# A nanobody interface on a DUF2789 domain

A phenylalanine near the start of the chain is the most distinctive residue of the site examined here. It belongs to the target, a DUF2789 domain-containing protein, and lies in a helix just beyond the N-terminal tail. The binder was a nanobody (VHH), numbered sequentially rather than by an antibody scheme. All structures and binding outcomes were computed, and none was tested by experiment.

Target sequence: MEQPVHPFSELFAQLGLPSDEASIRRFIAEHSPLPGDVRLEEAPFWTPAQAQLLREERIDDADWIVTIDQLNIALHTEAEDTGVSAG

Starting nanobody: QVQLQESGGGLVQAGGSLRLSCAASGSISSIAWIGWYRQAPGKEREQVAGIVSGRRLHYADSVKGRFTISRDNDTVYLQMNSLKPEDTAVYYCAAITVDYRLLFEMYRYWGQGTQVTVSS

Predicted structure:
Amino acid sequence: MEQPVHPFSELFAQLGLPSDEASIRRFIAEHSPLPGDVRLEEAPFWTPAQAQLLREERIDDADWIVTIDQLNIALHTEAEDTGVSAG
Amino acid sequence: QVQLQESGGGLVQAGGSLRLSCAASGSISSIAWIGWYRQAPGKEREQVAGIVSGRRLHYADSVKGRFTISRDNDTVYLQMNSLKPEDTAVYYCAAITVDYRLLFEMYRYWGQGTQVTVSS
């Protein structure tokens, strides 16, 4: 059984950010790439509250865990170094 | 385009153990999460355990300490110890993929399921 999943809108809403697809695209384009040694929650553009929400990743929900991990990957765009790029 | 094939289900006595396997094939480099769900009769499907980006393990509270997820190449295992009748369910392997070209579109794929029955 195959289902599309669009979890970024829920994460962005929790962060208090515009959560439509275009706003998410703009956010990622505007802040990518982070240096490889900067963890997602350490990025300078988060408010303290946003950073804390991202650190609370121990919420036991695979959808949140995956979503936060995918945002981290998207913000660290290194085409030759990523194994998750689709062809 | 990920294919998932489960195996290892069966009938076991309470207190016993089973090891489920999930062989992944296809576009496996796009897998952002792979793991297990289960669904008991009359209940909603629930997450059991998973591996995020091949590194980070997570478990549902109801199975912590009893179940262990692991990965060897393209095969993901669920070791289930101290089984209880409440663990009786169809167990599904699942994967979440990301398609970067479609602006981070994420898709969830399911295996066919394998029955686990724990008798008292």

At the outset, the binder's CDR3 ran along the target's tail and reached Phe8, while its CDR1, CDR2 and framework met the target's helix from Ala62 to Asp69. Each step applied one or two swaps to the best design so far, called the incumbent. Residues numbered 96 and above are always the binder's.

## The CDR3 tip and the target's Phe8

Step 1, R101K/L103R, changed Arg101, which had no steady contact, and Leu103, which rested on the target's Glu21 and Arg25. As I read the prediction, the pair was a non-event for binding, and the incumbent stayed. Lys101 found no partner, and Arg103 only grazed the target's Glu21 and C-terminal tail, so the new charge apparently secured no salt bridge.

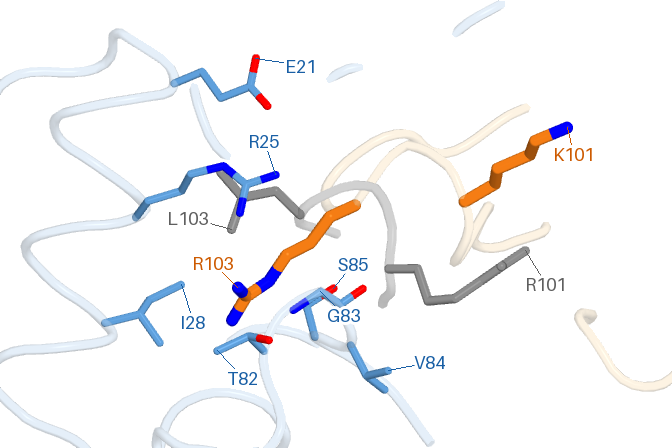
R101K/L103R near the target's Glu21, Arg25 and Val84, with old side chains in gray, new ones in orange and target residues in blue. Here and below, any dashes link polar atoms that lie close in one sampled model; a bond that most other predictions lack is treated as absent in the text.

Step 2, Y100A, removed a ring that had no lasting contact. Modeling suggested that the binder retained its affinity, and the swap was not kept. Ala100 also stayed clear of the target, although Phe104 gained packing on the target's Glu21, Ile24 and Arg25. The ring seemed dispensable.

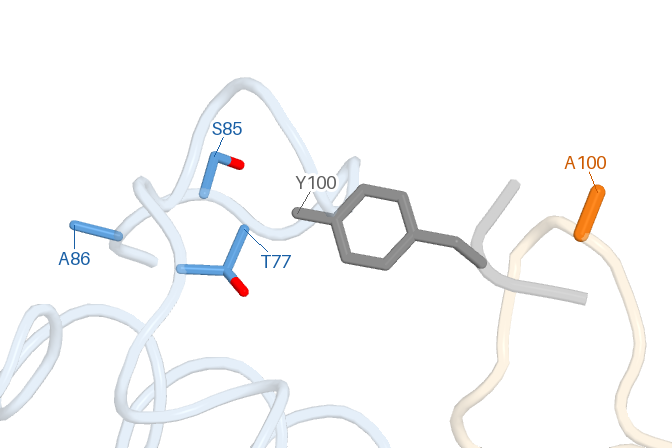
Y100A with the target's Thr77, Ser85 and Ala86.

In step 3, Y100F/F104R altered the same tyrosine along with Phe104, which lay against the target's Phe8, Ile28 and Ala74. The predicted interface became neither stronger nor weaker, leaving the incumbent in place. Phe100 brushed the target's Gln70. Arg104 stayed on Phe8, hydrogen-bonded to Gln70 and formed a salt bridge with Glu78, polar contacts that may have offset the lost hydrophobic packing.

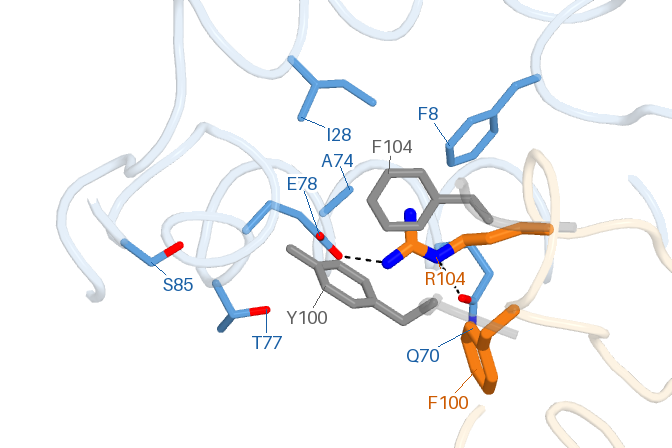
Y100F/F104R with the target's Phe8, Gln70 and Glu78.

Step 4, F104Y, added a hydroxyl to that same Phe104 ring. It had no appreciable effect on predicted binding and was set aside. Tyr104 kept the target's Phe8 but left Ile28 and Ala74, perhaps because a hydroxyl sits poorly among nonpolar groups, while Ile96 picked up the target's Val5.

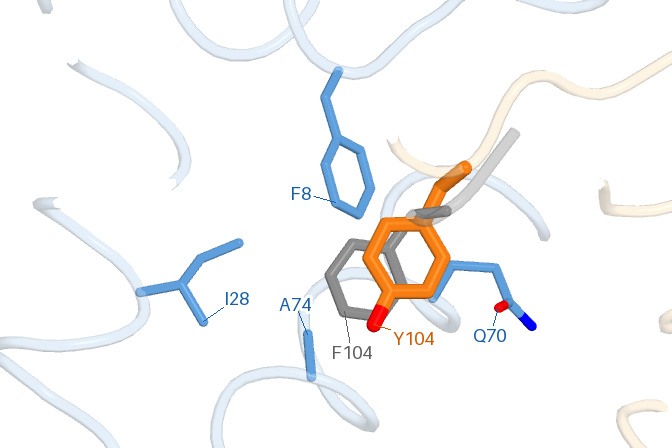
F104Y with the target's Phe8, Ile28 and Ala74.

## The CDR3 stem and the target's N-terminal segment

Step 5, L103V/R108D, shortened the leucine lying on the target's Glu21 and Arg25 and reversed the charge of Arg108. That arginine had a salt bridge to the target's Asp63, packing on Val5 and a backbone bond to Gln3. The modeled binder appeared to bind less tightly and was discarded. No reliable pose emerged. Repulsion between Asp108 and the target's Asp63 was a plausible cause, though the valine could have contributed.

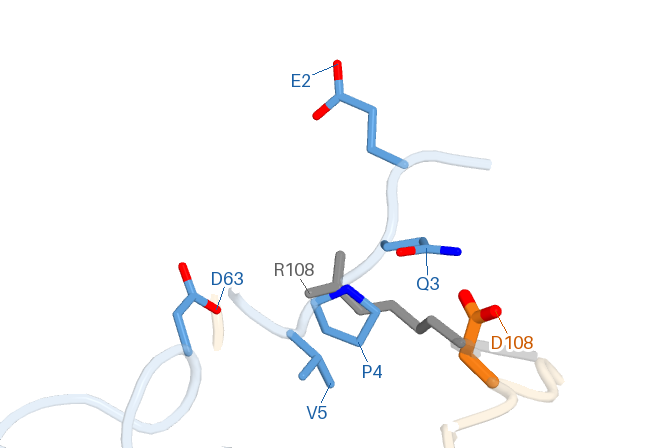
R108D with the target's Gln3, Val5 and Asp63.

Step 6, S29F/I96N, replaced the binder's Ser29, a CDR1 residue without steady contact, and Ile96, which packed on the target's Val66. I took the computed result as a loss for binding, and the incumbent stood. The complex could not be placed with confidence. A polar amide may have suited the valine surface poorly, but its effect could not be separated from that of the new ring.

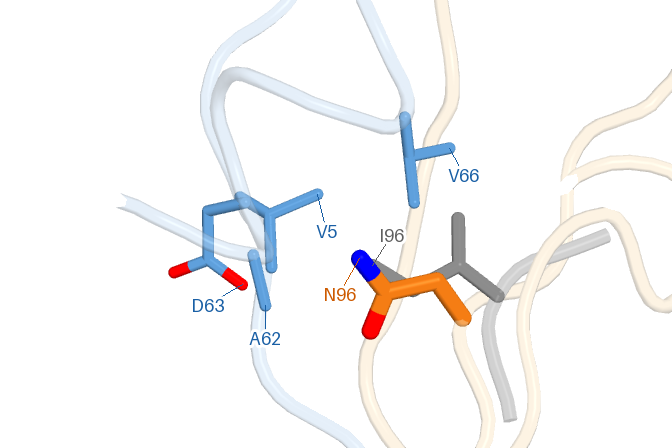
I96N with the target's Val5, Ala62 and Val66.

Step 7 was R101K/M106L. Arg101 was unengaged, whereas Met106 bonded to the backbone of the target's Val5 and packed on Val5, Pro7, Val66 and Gln70. Modeling indicated that affinity was retained, and neither swap was adopted. Lys101 stayed free, and Leu106 preserved the backbone bond and the Val66 contact. New hydrogen bonds from the binder's Gln47 and Tyr100 may have compensated for the reduced packing.

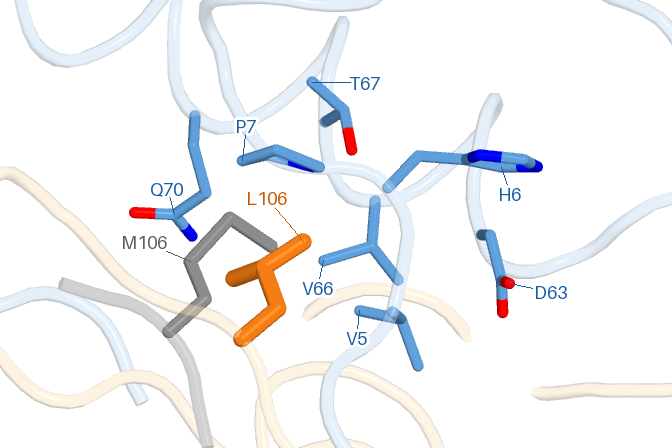
M106L with the target's Val5, Pro7, Val66 and Gln70.

Step 8, F104W/Y107I, enlarged the ring facing the target's Phe8, Ile28 and Ala74 and replaced Tyr107, which lay on the target's Gln3 and Pro4. The interface was predicted to become stronger, and this design became the incumbent. Trp104 kept the phenylalanine's partners, Ile107 packed on the target's Glu2, and Met106 now reached Phe8. The broader indole probably covered the hydrophobic patch more fully, although neither swap was tested alone.

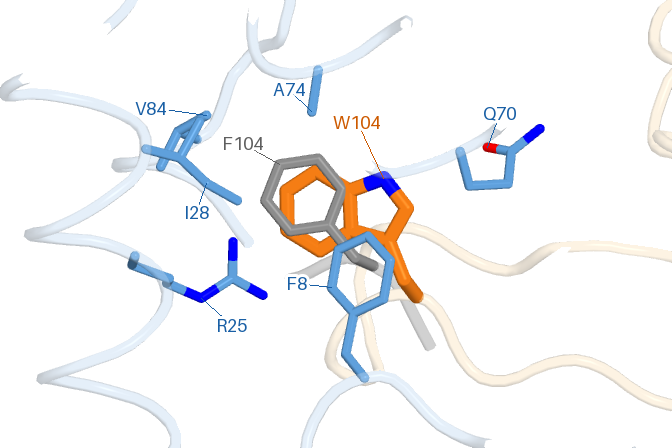
F104W with the target's Phe8, Ile28 and Ala74.

## The middle of CDR3 and the CDR2 edge

Step 9, R101L/E105D, changed Arg101, now skimming the target's Arg25 and Gly87, and Glu105, which had no steady partner in this incumbent. The pair left predicted binding unchanged and was not retained. Leu101 still only skimmed Arg25 and Asp105 touched nothing consistently, so there was probably little to lose.

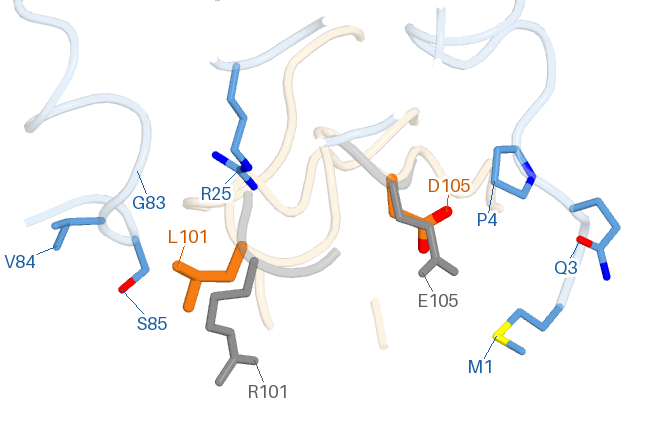
R101L/E105D with the target's Pro4 and Arg25.

In step 10, R101F/R108K replaced the same peripheral arginine and Arg108, the salt-bridge partner of the target's Asp63. The binder appeared to bind just as tightly in the model, so the incumbent remained. Phe101 grazed the target's Arg25. Lys108 kept the bridge, packed on Val5 and bonded to the Gln3 backbone, suggesting that either positive side chain could serve.

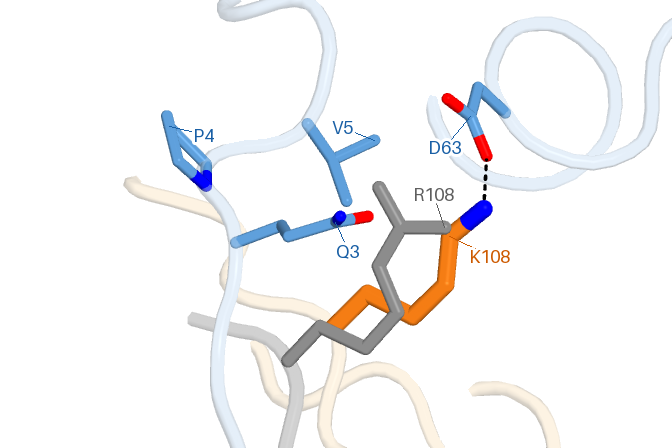
R108K with the target's Gln3, Val5 and Asp63.

Step 11, W104Y/R108D, removed both the indole on the target's Phe8, Ile28 and Ala74 and the positive charge beside its Asp63. To my eye, the prediction was a large loss for binding, and the design was dropped. It yielded no trustworthy pose. Tyrosine had been tolerated at 104 earlier, while both designs with Asp108 had lost their pose. This pointed toward the charge reversal, though giving up tryptophan may have added to the cost.

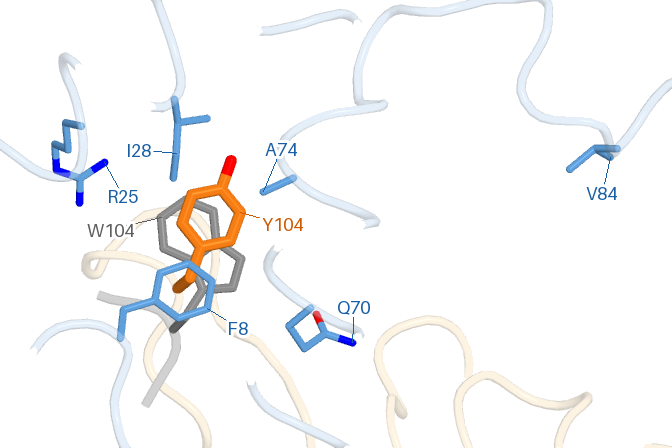
W104Y with the target's Phe8, Ile28 and Ala74.

Step 12 applied M106L alone, with Met106 now packing on the target's Phe8, Thr67 and Gln70. Modeling suggested that the binder kept its affinity, and methionine stayed. Leu106 lay on the target's Pro7 and Val66 and bonded to the Val5 backbone, while Trp104 took up Gln70. One hydrophobic fit seemed to have replaced another.

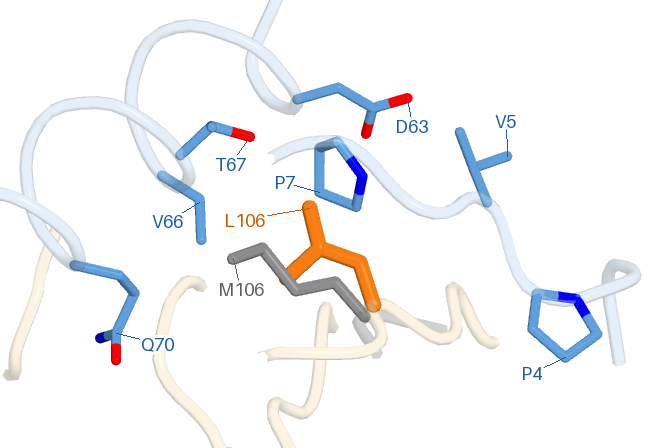
M106L with the target's Val5, Pro7, Val66 and Gln70.

Step 13, S53N/R101K, changed the binder's Ser53, hydrogen-bonded to the target's Asp69, and Arg101, still skimming Arg25 and Gly87. The computed interface grew neither stronger nor weaker, and the incumbent held. Asn53 only brushed the target's Asp69, Gln70 and Ile73, and Lys101 had no steady contact. The serine's bond was apparently expendable, perhaps offset by the binder's Val52 settling on the target's Ile65.

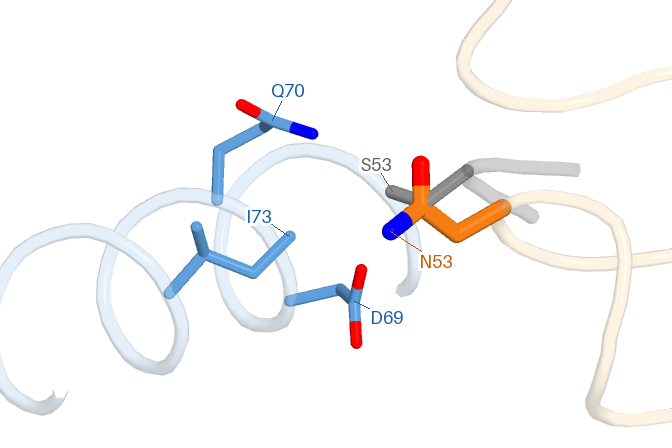
S53N with the target's Asp69, Gln70 and Ile73.

## CDR3 between the target's Arg25 and Val66

Step 14, Y100A/L102V, trimmed Tyr100, which grazed the target's Arg25 and Gln70, and Leu102, which had no steady contact. The pair improved predicted binding and gave a new incumbent. The Ala100 backbone hydrogen-bonded to the target's Arg25, and Val102 lightly touched His6 and Arg25. The binder's Gln47 gained contacts with the target's Ile59 and Asp60, although Met106 left Phe8, Thr67 and Gln70. Smaller side chains may have let the loop reseat. Y100A alone had been neutral in the starting design, so the gain could not be assigned to it.

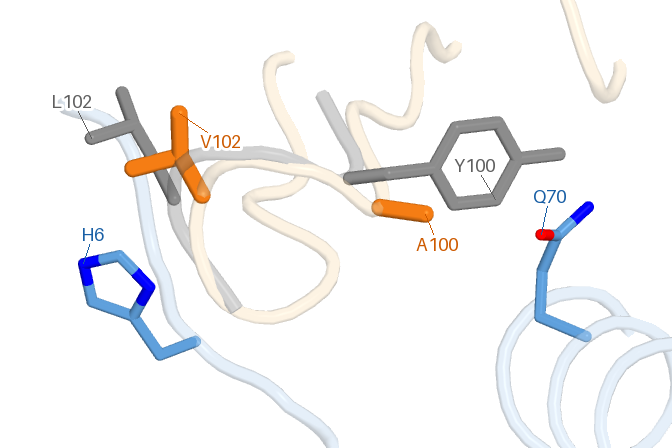
Y100A/L102V with the target's His6 and Gln70.

Step 15, V98Y/E105D, replaced Val98, which packed on the target's Gln70, and Glu105, which by now lay on its Pro4 and His6. The modeled binder appeared to bind far less tightly and was rejected. Tyr98 made only glancing contact with Gln70, Asp105 lost its partners, and the Ala100 bond to Arg25 disappeared. The bulky ring may have displaced the loop, or aspartate, tolerated while position 105 was unengaged, may now have been too short.

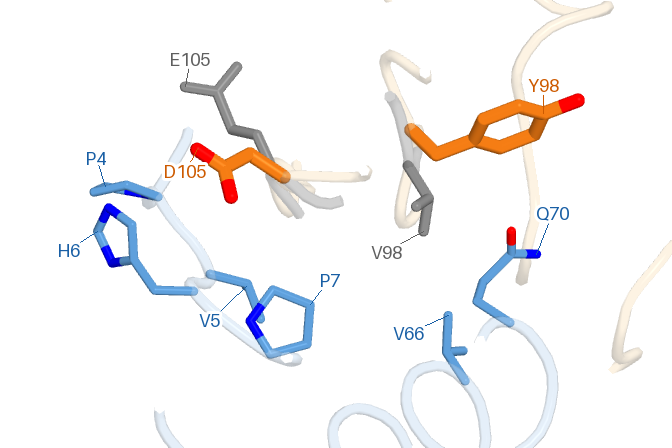
V98Y/E105D with the target's Pro4, His6 and Gln70.

Step 16, L103F, changed a leucine packed on the target's Glu21 and Ile24. I read the prediction as a gain for binding, and the design became the incumbent. Phe103 kept both contacts and added the target's His6, while Trp104 traded Gln70 for Arg25. The swap came alone, so the credit was its own, probably because the ring spanned more surface than leucine could.

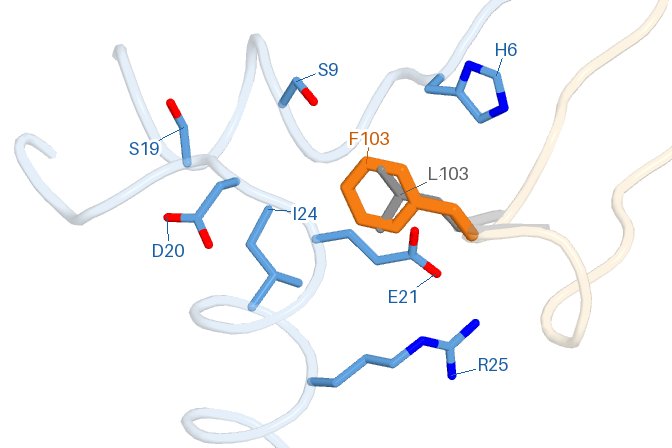
L103F with the target's His6, Glu21 and Ile24.

Step 17 was R56K/M106V. The binder's Arg56, in CDR2, had a salt bridge to the target's Asp69, while Met106 bonded to the Val5 backbone and packed on Val5, Pro7, Asp63 and Val66. Modeling suggested that the binder lost affinity, and both swaps were discarded. Lys56 made no steady contact, and Val106 kept its hold on the target's Val5 and Pro7 but no longer reached Asp63 or Val66. Either shortfall could have caused the decline.

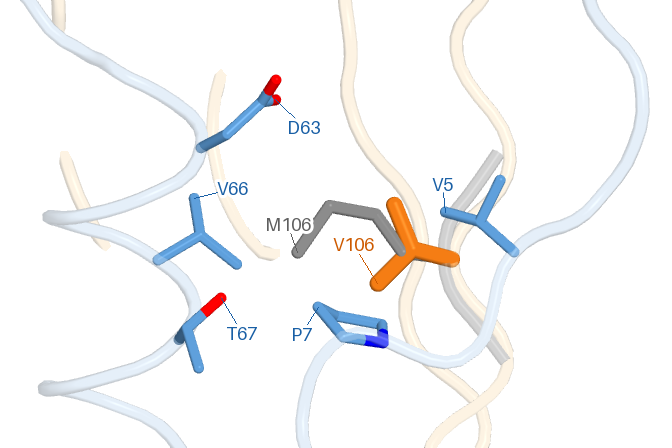
M106V with the target's Val5, Pro7, Asp63 and Val66.

Step 18, R101V, replaced an arginine that merely brushed the target's Arg25. The interface was predicted to become much weaker, and the incumbent was kept. Val101 brushed Arg25 too, so its own contacts did not explain the result. However, the Ala100 bond to Arg25, the Phe103 contact with His6 and a bond from the binder's His58 to the target's Ile59 all vanished. Lysine, leucine and phenylalanine had been tolerated in earlier designs, so valine's branching near the backbone may have distorted the remodeled loop.

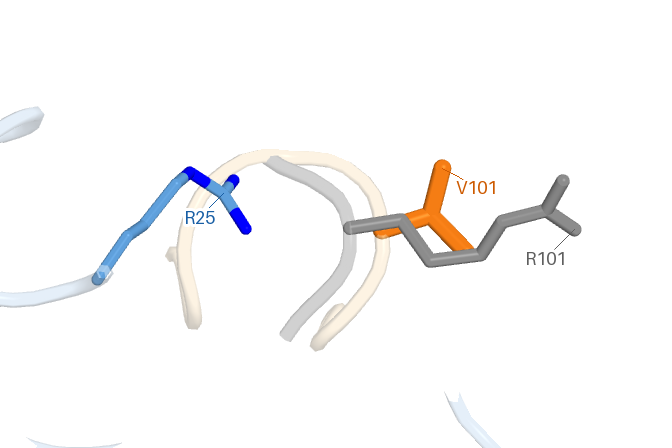
R101V with the target's Arg25.

Step 19 returned to M106L, with Met106 bonded to the backbone of the target's Val5 and packed on Val5, Pro7, Asp63 and Val66. The swap greatly weakened predicted binding and was not kept. Leu106 retained the other packing but lost Val5 entirely, including the backbone bond it had made in both neutral steps. The binder's His58 also lost the target's Ile59, and Trp110 lost its packing on Glu2. The reshaped loop may have needed methionine's flexibility, which would explain why the earlier tolerance did not carry over.

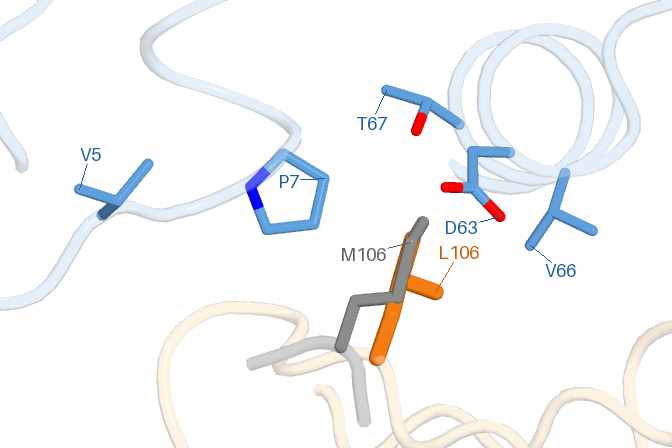
M106L with the target's Val5, Pro7, Asp63 and Val66.

## The interface as a whole

The best design was that of step 16, carrying Y100A/L102V/L103F/F104W/Y107I. Its predicted binding was far better than the starting nanobody's, and its interface was modeled with confidence.

Final nanobody: QVQLQESGGGLVQAGGSLRLSCAASGSISSIAWIGWYRQAPGKEREQVAGIVSGRRLHYADSVKGRFTISRDNDTVYLQMNSLKPEDTAVYYCAAITVDARVFWEMIRYWGQGTQVTVSS

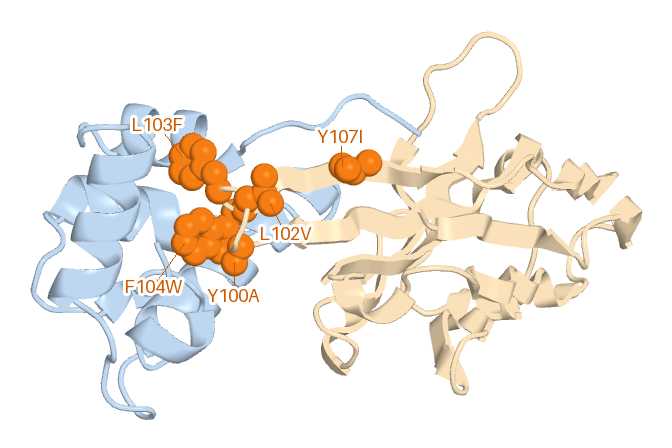
The final complex, with the target in pale blue, the binder in pale orange and side chains that differ from the start as orange spheres.

The predictions favored adjacent aromatic residues in CDR3: phenylalanine at 103 against the target's His6, Glu21 and Ile24, and tryptophan at 104 against its Phe8, Arg25, Ile28 and Ala74. They favored flexible methionine at 106, bridging the target's tail and Val66, and a positive charge at 108 beside Asp63. Small residues at 100 and 102 and isoleucine at 107 accompanied predicted gains, though only as parts of pairs.

With less certainty, they favored keeping the binder's Ile96 on the target's Val66, Val98 on Gln70, Glu105 on Pro4 and His6, and Arg56 paired with Asp69. They argued against an acid at 108 and, once the loop had been reshaped, against valine at 101 or leucine at 106, even though position 101 scarcely touched the target and leucine had twice seemed harmless at 106.